Engineer: The target is mitochondrial PGP phosphatase from Kickxellaceae.

Target sequence: MVQWFNAAGVRSVIEVVTRPRLLLPHMVVPDIRSLPLEVLQRRGIRFLVFDKDNCLTAPYSTHLHPPFATAWLRCKTLFPGRILVVSNSAGTKDDHAHSEAAAIERALGVPVLRHAVKKPGCAAEILEKLGQMACQAAGPGHIAVVGDRLATDIVLANKAHMLAIWTTEIIARKGDSAVAAALRQIEHRAYRVLRRAGIRAPPHESGIPDCAAAPSQKEAKQKNKTK

Starting nanobody, numbered sequentially rather than by an antibody scheme: QLQLVESGGGLVQAGGSLRLSCTASGSVSAMGWFRQGPGKEREFVASINVGNGSIYYVDSVKGRFTISRDNAKNTLYLQMNSLKSEDTAVYYCAALPANEENTRVHWGKGTRVTVSS

This is the structural model for those sequences.
Amino acid sequence: MVQWFNAAGVRSVIEVVTRPRLLLPHMVVPDIRSLPLEVLQRRGIRFLVFDKDNCLTAPYSTHLHPPFATAWLRCKTLFPGRILVVSNSAGTKDDHAHSEAAAIERALGVPVLRHAVKKPGCAAEILEKLGQMACQAAGPGHIAVVGDRLATDIVLANKAHMLAIWTTEIIARKGDSAVAAALRQIEHRAYRVLRRAGIRAPPHESGIPDCAAAPSQKEAKQKNKTK
Amino acid sequence: QLQLVESGGGLVQAGGSLRLSCTASGSVSAMGWFRQGPGKEREFVASINVGNGSIYYVDSVKGRFTISRDNAKNTLYLQMNSLKSEDTAVYYCAALPANEENTRVHWGKGTRVTVSS
């Protein structure tokens, strides 16, 4: 079942139609290998919140996508104890005894959120968990959300005043449902249309995007080196 | 448990070179070098993906440092050329084990590099 067609998903569609800025990311990268982690730290980002499927793992896999090993090493060493994974399948009521969440935690070596409210509506649960992990309040100005879906990950970040980072390249099409693939294509087209119309994400406390923080020629070269 | 043993640190004059080594006791999916200067936080230097050989460097060392790996010896190297006083630090080897069920970062004990002017 495509999540945004349930009751929470219908509310999200209405909200997006009336506030299209919520769909716009602050930063666009092909995948996590292109994250400018040192820039993010200098701009005050202290926490990384990752989507799982097509962001860290292939769909239905608990294992890190092997080409991402170097990038994952960098994430975990630069943000020690400050990385959280949020999935609309693992750690929800759809995950019996949260066994999928536990398996992903073992495989990735970072916490997976257990949450009652699915993305894009789970910001309060994210903030609470990050605060517990840091033993202090986690402010949205210090949080970056990284995900491949505009309607869930990017909307979540923008509504919560977190930094929204959109990853545009998927890991595996084979694990995607036909509905999810179609929605992703619609999202990519919607992004292009909204950008051409001059629509931009709500401002974030980090000041991203600006010339120093935006994806750049240097980040594109870095991606090509890691392929 | 994966163990990492570094060597090759020492005292060197500015403009000089050193080669660091790190030998891993088991299979790894990625390895890298980090450093911690006096009064500073640990920072990333360079890393390599064992599977596809992809390499990344922090901007401050590009063109001066070269990371490489001998797969047969399970050993990571860092060739450091044109050393500067700001390169003075304890250098740590880090790795992700190849076993996907245990991706915790593993660290070496570190090897000290001192660059005198």
């Amino acid at each position: 079942m495509v999540q945004w067609f349930n009751a929470a998903g219908v509310r999200s569609v209405i909200e997006v139609v009336t506030r299209p800025r919520l769909l716009l990311p602050h930063m666009v990268v092909p995948d996590i290998r292109s994250l400018p982690l040192e820039v993010l730290q200098r701009r005050g980002i202290r926490f990384l919140v990752f989507d799982k499927d097509n962001c860290l793992t292939a769909p239905y896999s608990t294992h890190l996508h092997p080409p991402f090993a170097t990038a994952w090493l960098r994430c975990k060493t630069l943000f020690p104890g400050r990385i959280l994974v949020v999935s609309n399948s693992a750690g929800t009521k759809d995950d019996h005894a949260h066994s999928e969440a536990a398996a992903i935690e073992r495989a990735l070596g970072v916490p997976v959120l257990r949450h009652a409210v699915k993305k894009p509506g789970c910001a309060a649960e994210i903030l609470e968990k990050l605060g517990q992990m840091a033993c202090q309040a986690a402010g949205p100005g210090h949080i970056a959300v990284v995900g491949d879906r505009l309607a869930t990950d990017i909307v979540l970040a923008n509504k919560a005043h977190m930094l929204a980072i959109w990853t545009t390249e998927i890991i595996a099409r084979k694990g995607d449902s036909a509905v999810a693939a179609a929605l992703r294509q619609i999202e990519h087209r919607a992004y292009r249309v909204l950008r051409r119309a001059g629509i931009r994400a709500p401002p974030h406390e980090s000041g991203i995007p600006d010339c120093a923080a935006a994806p750049s020629q240097k980040e594109a070269k870095q991606k090509n080196k890691t392929k | 448990q994966l163990q990492l043993v570094e060597s090759g640190g020492g005292l060197v004059q500015a403009g000089g070179s050193l080669r660091l080594s790190c030998t891993a006791s088991g299979s790894v999916s990625a390895m890298g070098w980090f450093r911690q200067g006096p009064g500073k936080e640990r920072e990333f230097v360079a890393s390599i993906n064992v599977g596809n050989g992809s390499i990344y460097y922090v901007d401050s060392v590009k063109g001066r440092f070269t990371i490489s790996r001998d797969n047969a010896k399970n050993t990571l190297y860092l060739q450091m050329n044109s050393l500067k006083s700001e390169d003075t630090a304890v250098y740590y080897c880090a790795a992700l084990p190849a076993n996907e069920e245990n991706t915790r970062v593993h660290w070496g004990k570190g090897t000290r590099v001192t660059v005198s002017s």

Analyst: None of these binders has been made or tested; all structures and binding effects are predictions.

Engineer: Does the binder variant with N52D and V105I weaken or strengthen association with the target?

Analyst: It weakens predicted association greatly. In the starting binder, N52 grazes target P67, and V105 rests against target L73, K76 and T77. The variant has no reliable docked position, so its contacts cannot explain the loss or assign it to either substitution. The start remains the parent sequence, on which the next variant is built.

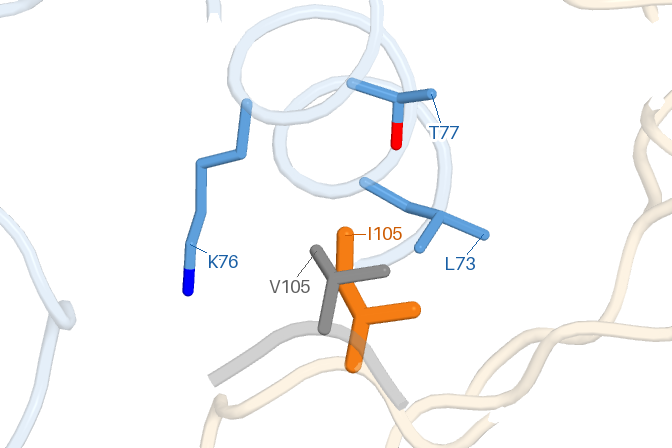
Binder V105I beside target L73, K76 and T77, with the old side chain gray, the new one orange and target residues blue. These views use one predicted model apiece and draw its polar contacts as dashes; the text goes by what most predictions agree on, which may be fewer bonds.

Engineer: Does E100P cost us anything in binding?

Analyst: No, it gains predicted binding. Binder E100 hydrogen-bonds to H63 in a target loop; proline gives up that bond but still lies against the histidine. Binder A30 and S47 gain contact with target T70, and binder F34 with target L73, while binder N49 loses its backbone bond to T70. Proline restricts the backbone and may hold the binder loop in a useful shape. E100P joins the parent sequence.

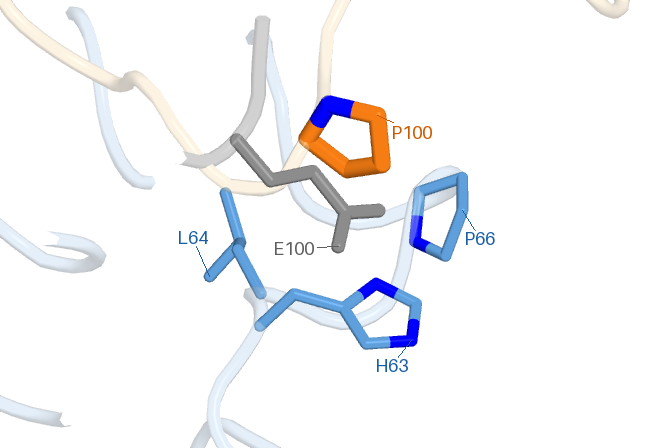
Binder E100P with target H63, L64 and P66.

Engineer: In your view, is S47W with E101P a gain or a loss?

Analyst: A large predicted loss. Binder S47 sits against target T70 and binder E101 against target H63, but the variant cannot be placed with confidence. Tryptophan may crowd the target helix, or a second consecutive proline may distort the binder loop. Neither is kept.

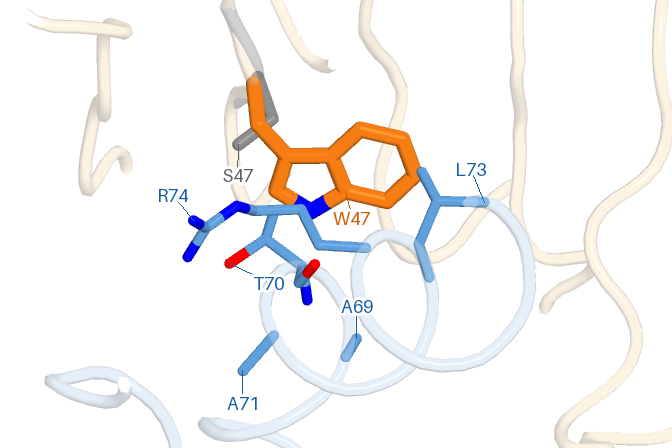
Binder S47W, overlaid on the parent's pose, with target A69, T70, L73 and R74.

Engineer: Suppose N52D and E101D were present. Would this become a poorer binder?

Analyst: No, a far better one by prediction. Binder residue 52 only brushes target P67, before and after. The shorter D101 trades E101's packing against target H63 for glancing contacts with target T62, H63, R106 and A107. These contacts do not explain so large a gain, and neither substitution can take sole credit. Both carry forward.

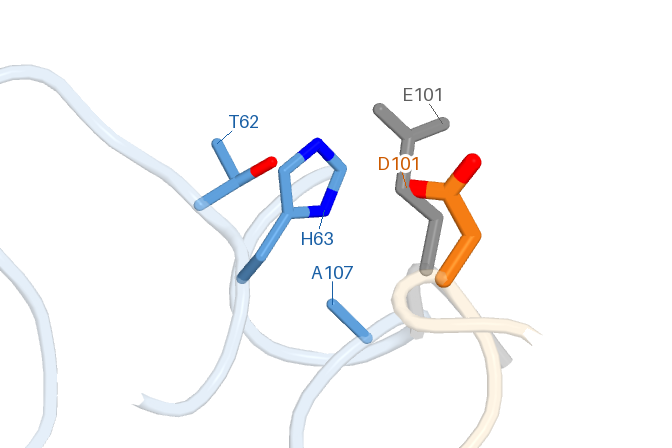
Binder E101D with target T62, H63 and A107.

Engineer: Compare the S54A and Y56D variant with the parent sequence: which binds more tightly?

Analyst: The variant is predicted to. Binder Y56 hardly reaches target R74, whereas the negatively charged D56 forms a salt bridge with that arginine. Binder position 54 has no stable target contact as serine or alanine. The charge pair is a plausible cause, though the substitutions are not separated. Both enter the parent sequence.

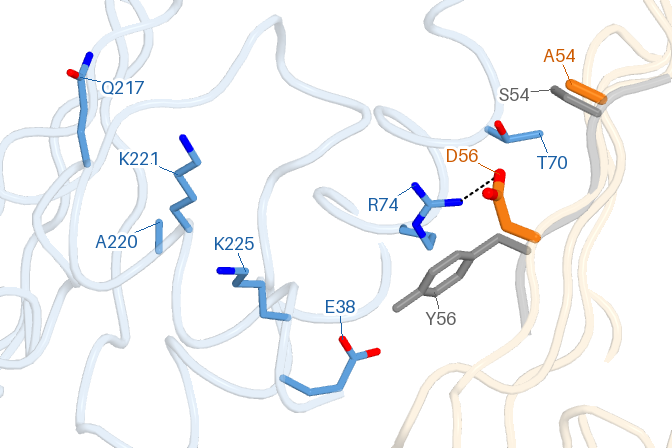
Binder Y56D and S54A, with target residues including E38, T70 and R74.

Engineer: Do D52Y and D56Y together weaken or strengthen association?

Analyst: They weaken it in the model. Binder Y52 now lies against target P66 and P67, and binder V105 gains contact with target T77. Binder Y56 leans on target T70, but the salt bridge to target R74 is gone. The added packing apparently does not make up for the lost charges. The parent sequence stands.

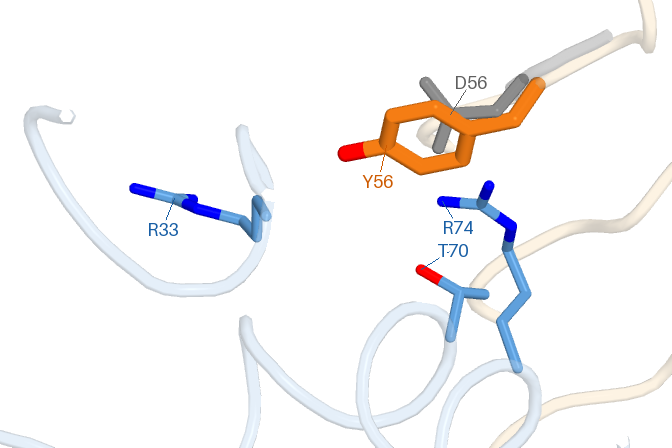
Binder D56Y with target R33, T70 and R74.

Engineer: Does P100F with V105W cost us any binding?

Analyst: Yes, much of the predicted binding is lost. In the parent sequence, P100 meets target H63, and V105 fits against target L73 and K76. With two large aromatic side chains, no dependable binding arrangement emerges. Crowding is plausible, but either site could be responsible. Both substitutions are dropped.

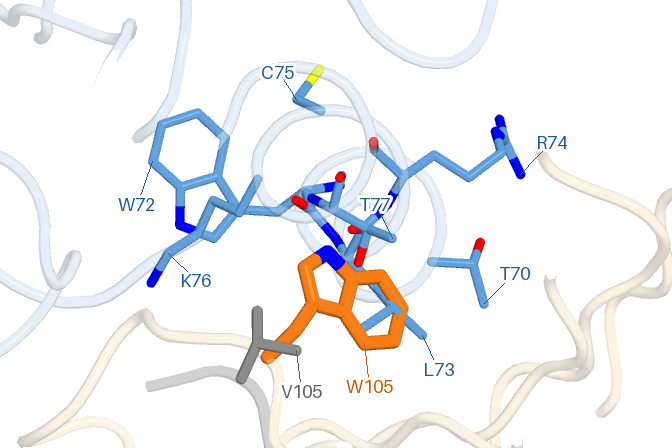
Binder V105W, overlaid on the parent's pose, with target W72, L73, K76 and T77.

Engineer: Would you call A30F with D56E a gain or a loss?

Analyst: A large computed loss. The small binder A30 nestles against target A69 and T70, where phenylalanine may not fit. Glutamate keeps the charge that binder D56 offers target R74, but lengthens its reach. The variant has no trustworthy pose to distinguish these effects, and the parent sequence stays.

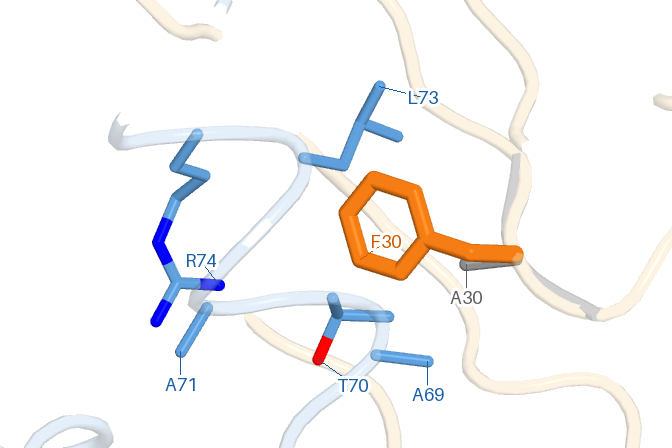
Binder A30F, overlaid on the parent's pose, with target A69, T70 and L73.

Engineer: Suppose M31V and V105I were present. Would binding be poorer?

Analyst: No, it is predicted to be about as good as before. Binder residue 31 skims target L73 either way, and I105 keeps valine's contacts with target L73 and K76, although binder L96 loses touch with target W72. So V105I is tolerated here, and N52D is already in the parent sequence; their poor showing together in the first variant remains unexplained. Neither M31V nor V105I is adopted.

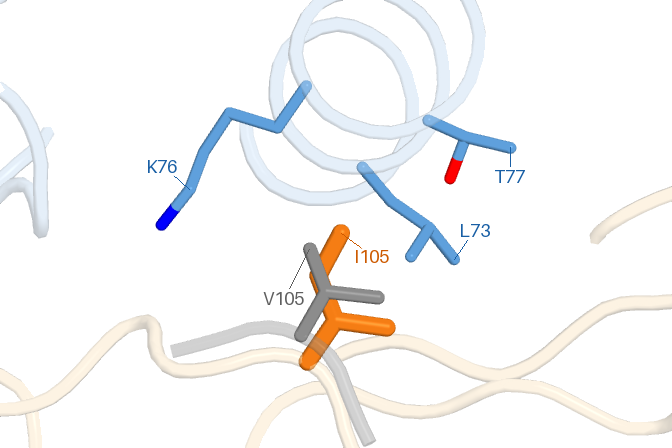
Binder V105I with target L73, K76 and T77.

Engineer: Which binds more tightly, the T103I and R104E variant or the parent sequence?

Analyst: Neither; their predicted binding looks equivalent. Isoleucine lacks the hydroxyl with which binder T103 hydrogen-bonds to the target, but it keeps the backbone bonds to target K76 and A107 and packs against target L64, W72 and L108. Nonpolar contact may compensate for the polar bonds. Binder residue 104 scarcely meets target K76 with either charge. The parent sequence is unchanged.

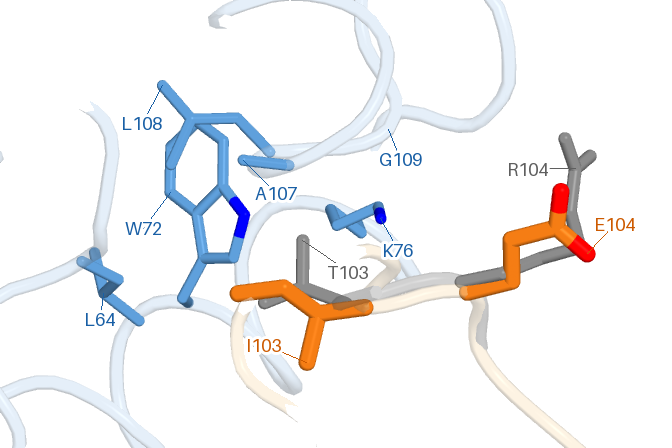
Binder T103I and R104E with target L64, W72, K76, A107 and L108.

Engineer: Does the D56N and P100N variant weaken or strengthen association?

Analyst: It weakens modelled association. Neutral binder N56 loses the salt bridge to target R74 and only grazes target T70. Binder N100 adds a hydrogen bond to target H63 and, along with binder T103, packs against target A107. However, binder D101 loses a hydrogen bond it makes to H63 in the current parent, and T103 loses its bond and packing with target W72. Lost charge and a looser loop may both contribute. Neither substitution is retained.

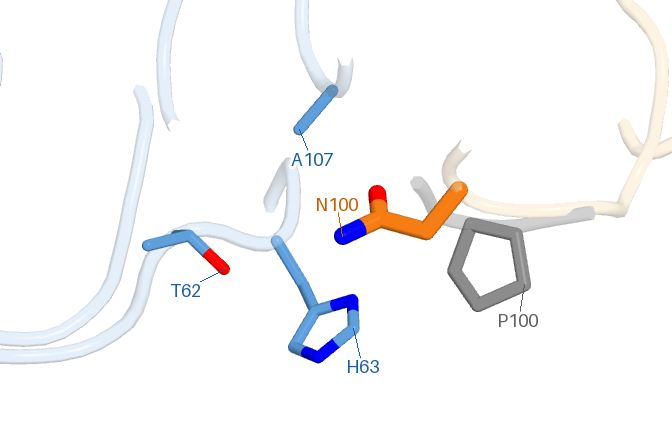
Binder P100N with target T62, H63 and A107.

Engineer: Do A30S and T103D cost us anything?

Analyst: Yes, predicted binding falls sharply. Binder S30 keeps alanine's contacts and adds a hydrogen bond to the backbone of target A69. But of binder T103's network with target W72, K76, A107 and L108, aspartate retains only the backbone bond to K76. Binder F34, L96 and D101 also lose interactions with target R74, A69 and H63, respectively. A site that accepts threonine or isoleucine may resist burying a charge, though A30S could share the blame. We keep the parent sequence.

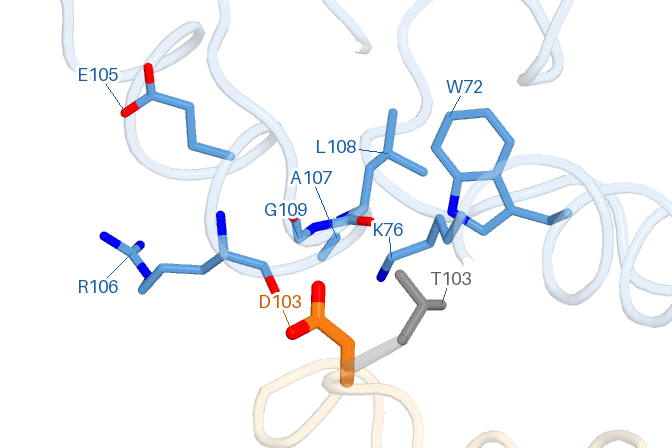
Binder T103D with target W72, K76, A107 and L108.

Engineer: Is D56L with P100S a gain or a loss, as you read it?

Analyst: The prediction is a large loss. Binder L56 touches target R74 but cannot pair with its charge. Binder S100 gives up proline's contact with target H63 and barely reaches target R106. Binder D101 again loses its bond to H63, and binder T103 its hold on target W72, which suggests that proline helps organize this loop. Neither substitution carries forward.

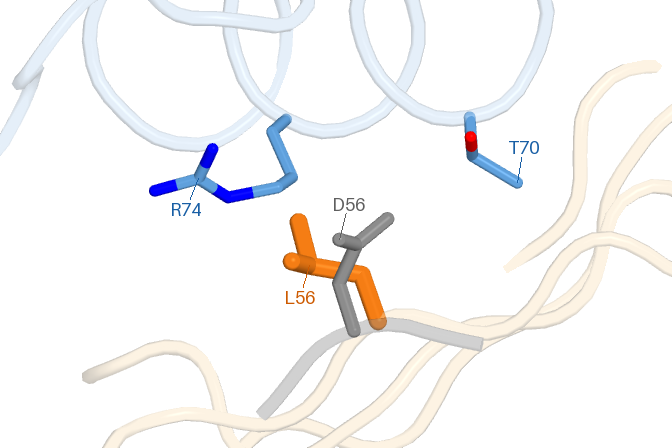
Binder D56L with target T70 and R74.

Engineer: Suppose D56Y and P100D were present. Would this be a poorer binder?

Analyst: Yes, it is expected to be far poorer. Binder Y56 exchanges the salt bridge with target R74 for packing against target T70, and D100, unlike proline, has no steady target contact. The same interactions of binder D101 and T103 disappear. Each replacement of P100 comes with another substitution, so its share of these losses is uncertain. The parent sequence holds.

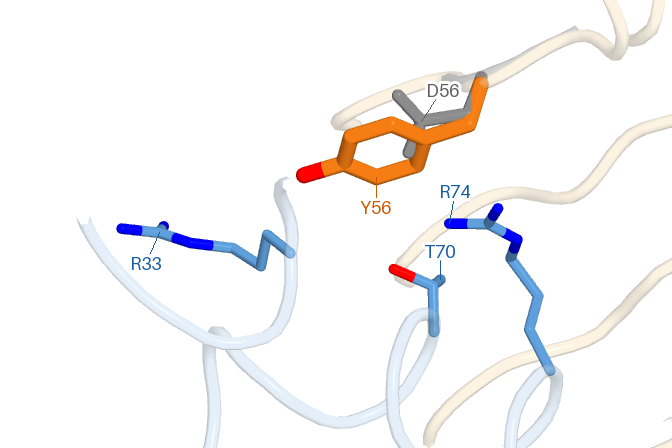
Binder D56Y with target R33, T70 and R74.

Engineer: Which design is best overall?

Analyst: The one carrying N52D, S54A, Y56D, E100P and E101D. Its predicted binding is far better than the start's, and its interface is modelled with confidence.

Final sequence: QLQLVESGGGLVQAGGSLRLSCTASGSVSAMGWFRQGPGKEREFVASINVGDGAIDYVDSVKGRFTISRDNAKNTLYLQMNSLKSEDTAVYYCAALPANPDNTRVHWGKGTRVTVSS

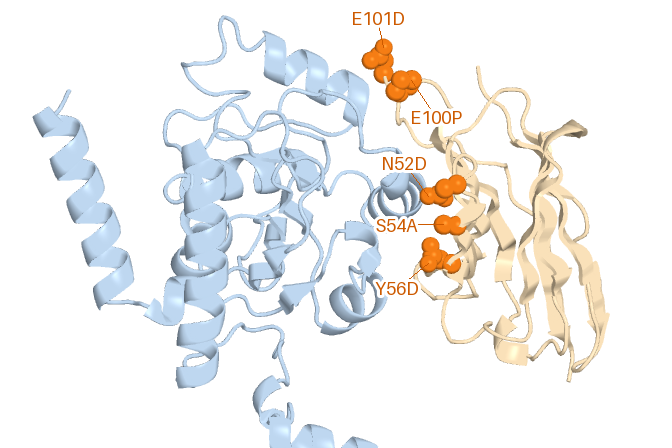
The final complex, with the target pale blue, the binder pale orange and side chains that differ from the start as orange spheres.

Engineer: What does this target want from a binder?

Analyst: The predictions favor close packing along the target's helical stretch from A69 to L78, supplied by binder A30, F34, F44, L96, V105 and W107. Polar contacts complete the fit: binder D56 pairs with target R74, binder S47 hydrogen-bonds to that arginine, and binder N49 bonds to the backbone of target P66.

In the binder's third variable loop, they favor proline at 100 and aspartate at 101, both facing target H63, although D101 shares its credit with D52. Binder position 103 suits an uncharged, branched side chain, threonine or isoleucine, with backbone bonds to target K76 and A107. Position 105 suits valine, while isoleucine holds up in only one of two settings.

The predictions disfavor large aromatics at binder positions 30, 47 and 105, aspartate at 103, and giving up D56 or P100. Those cautions all come from paired substitutions, so they are firmer for the combinations than for any single residue.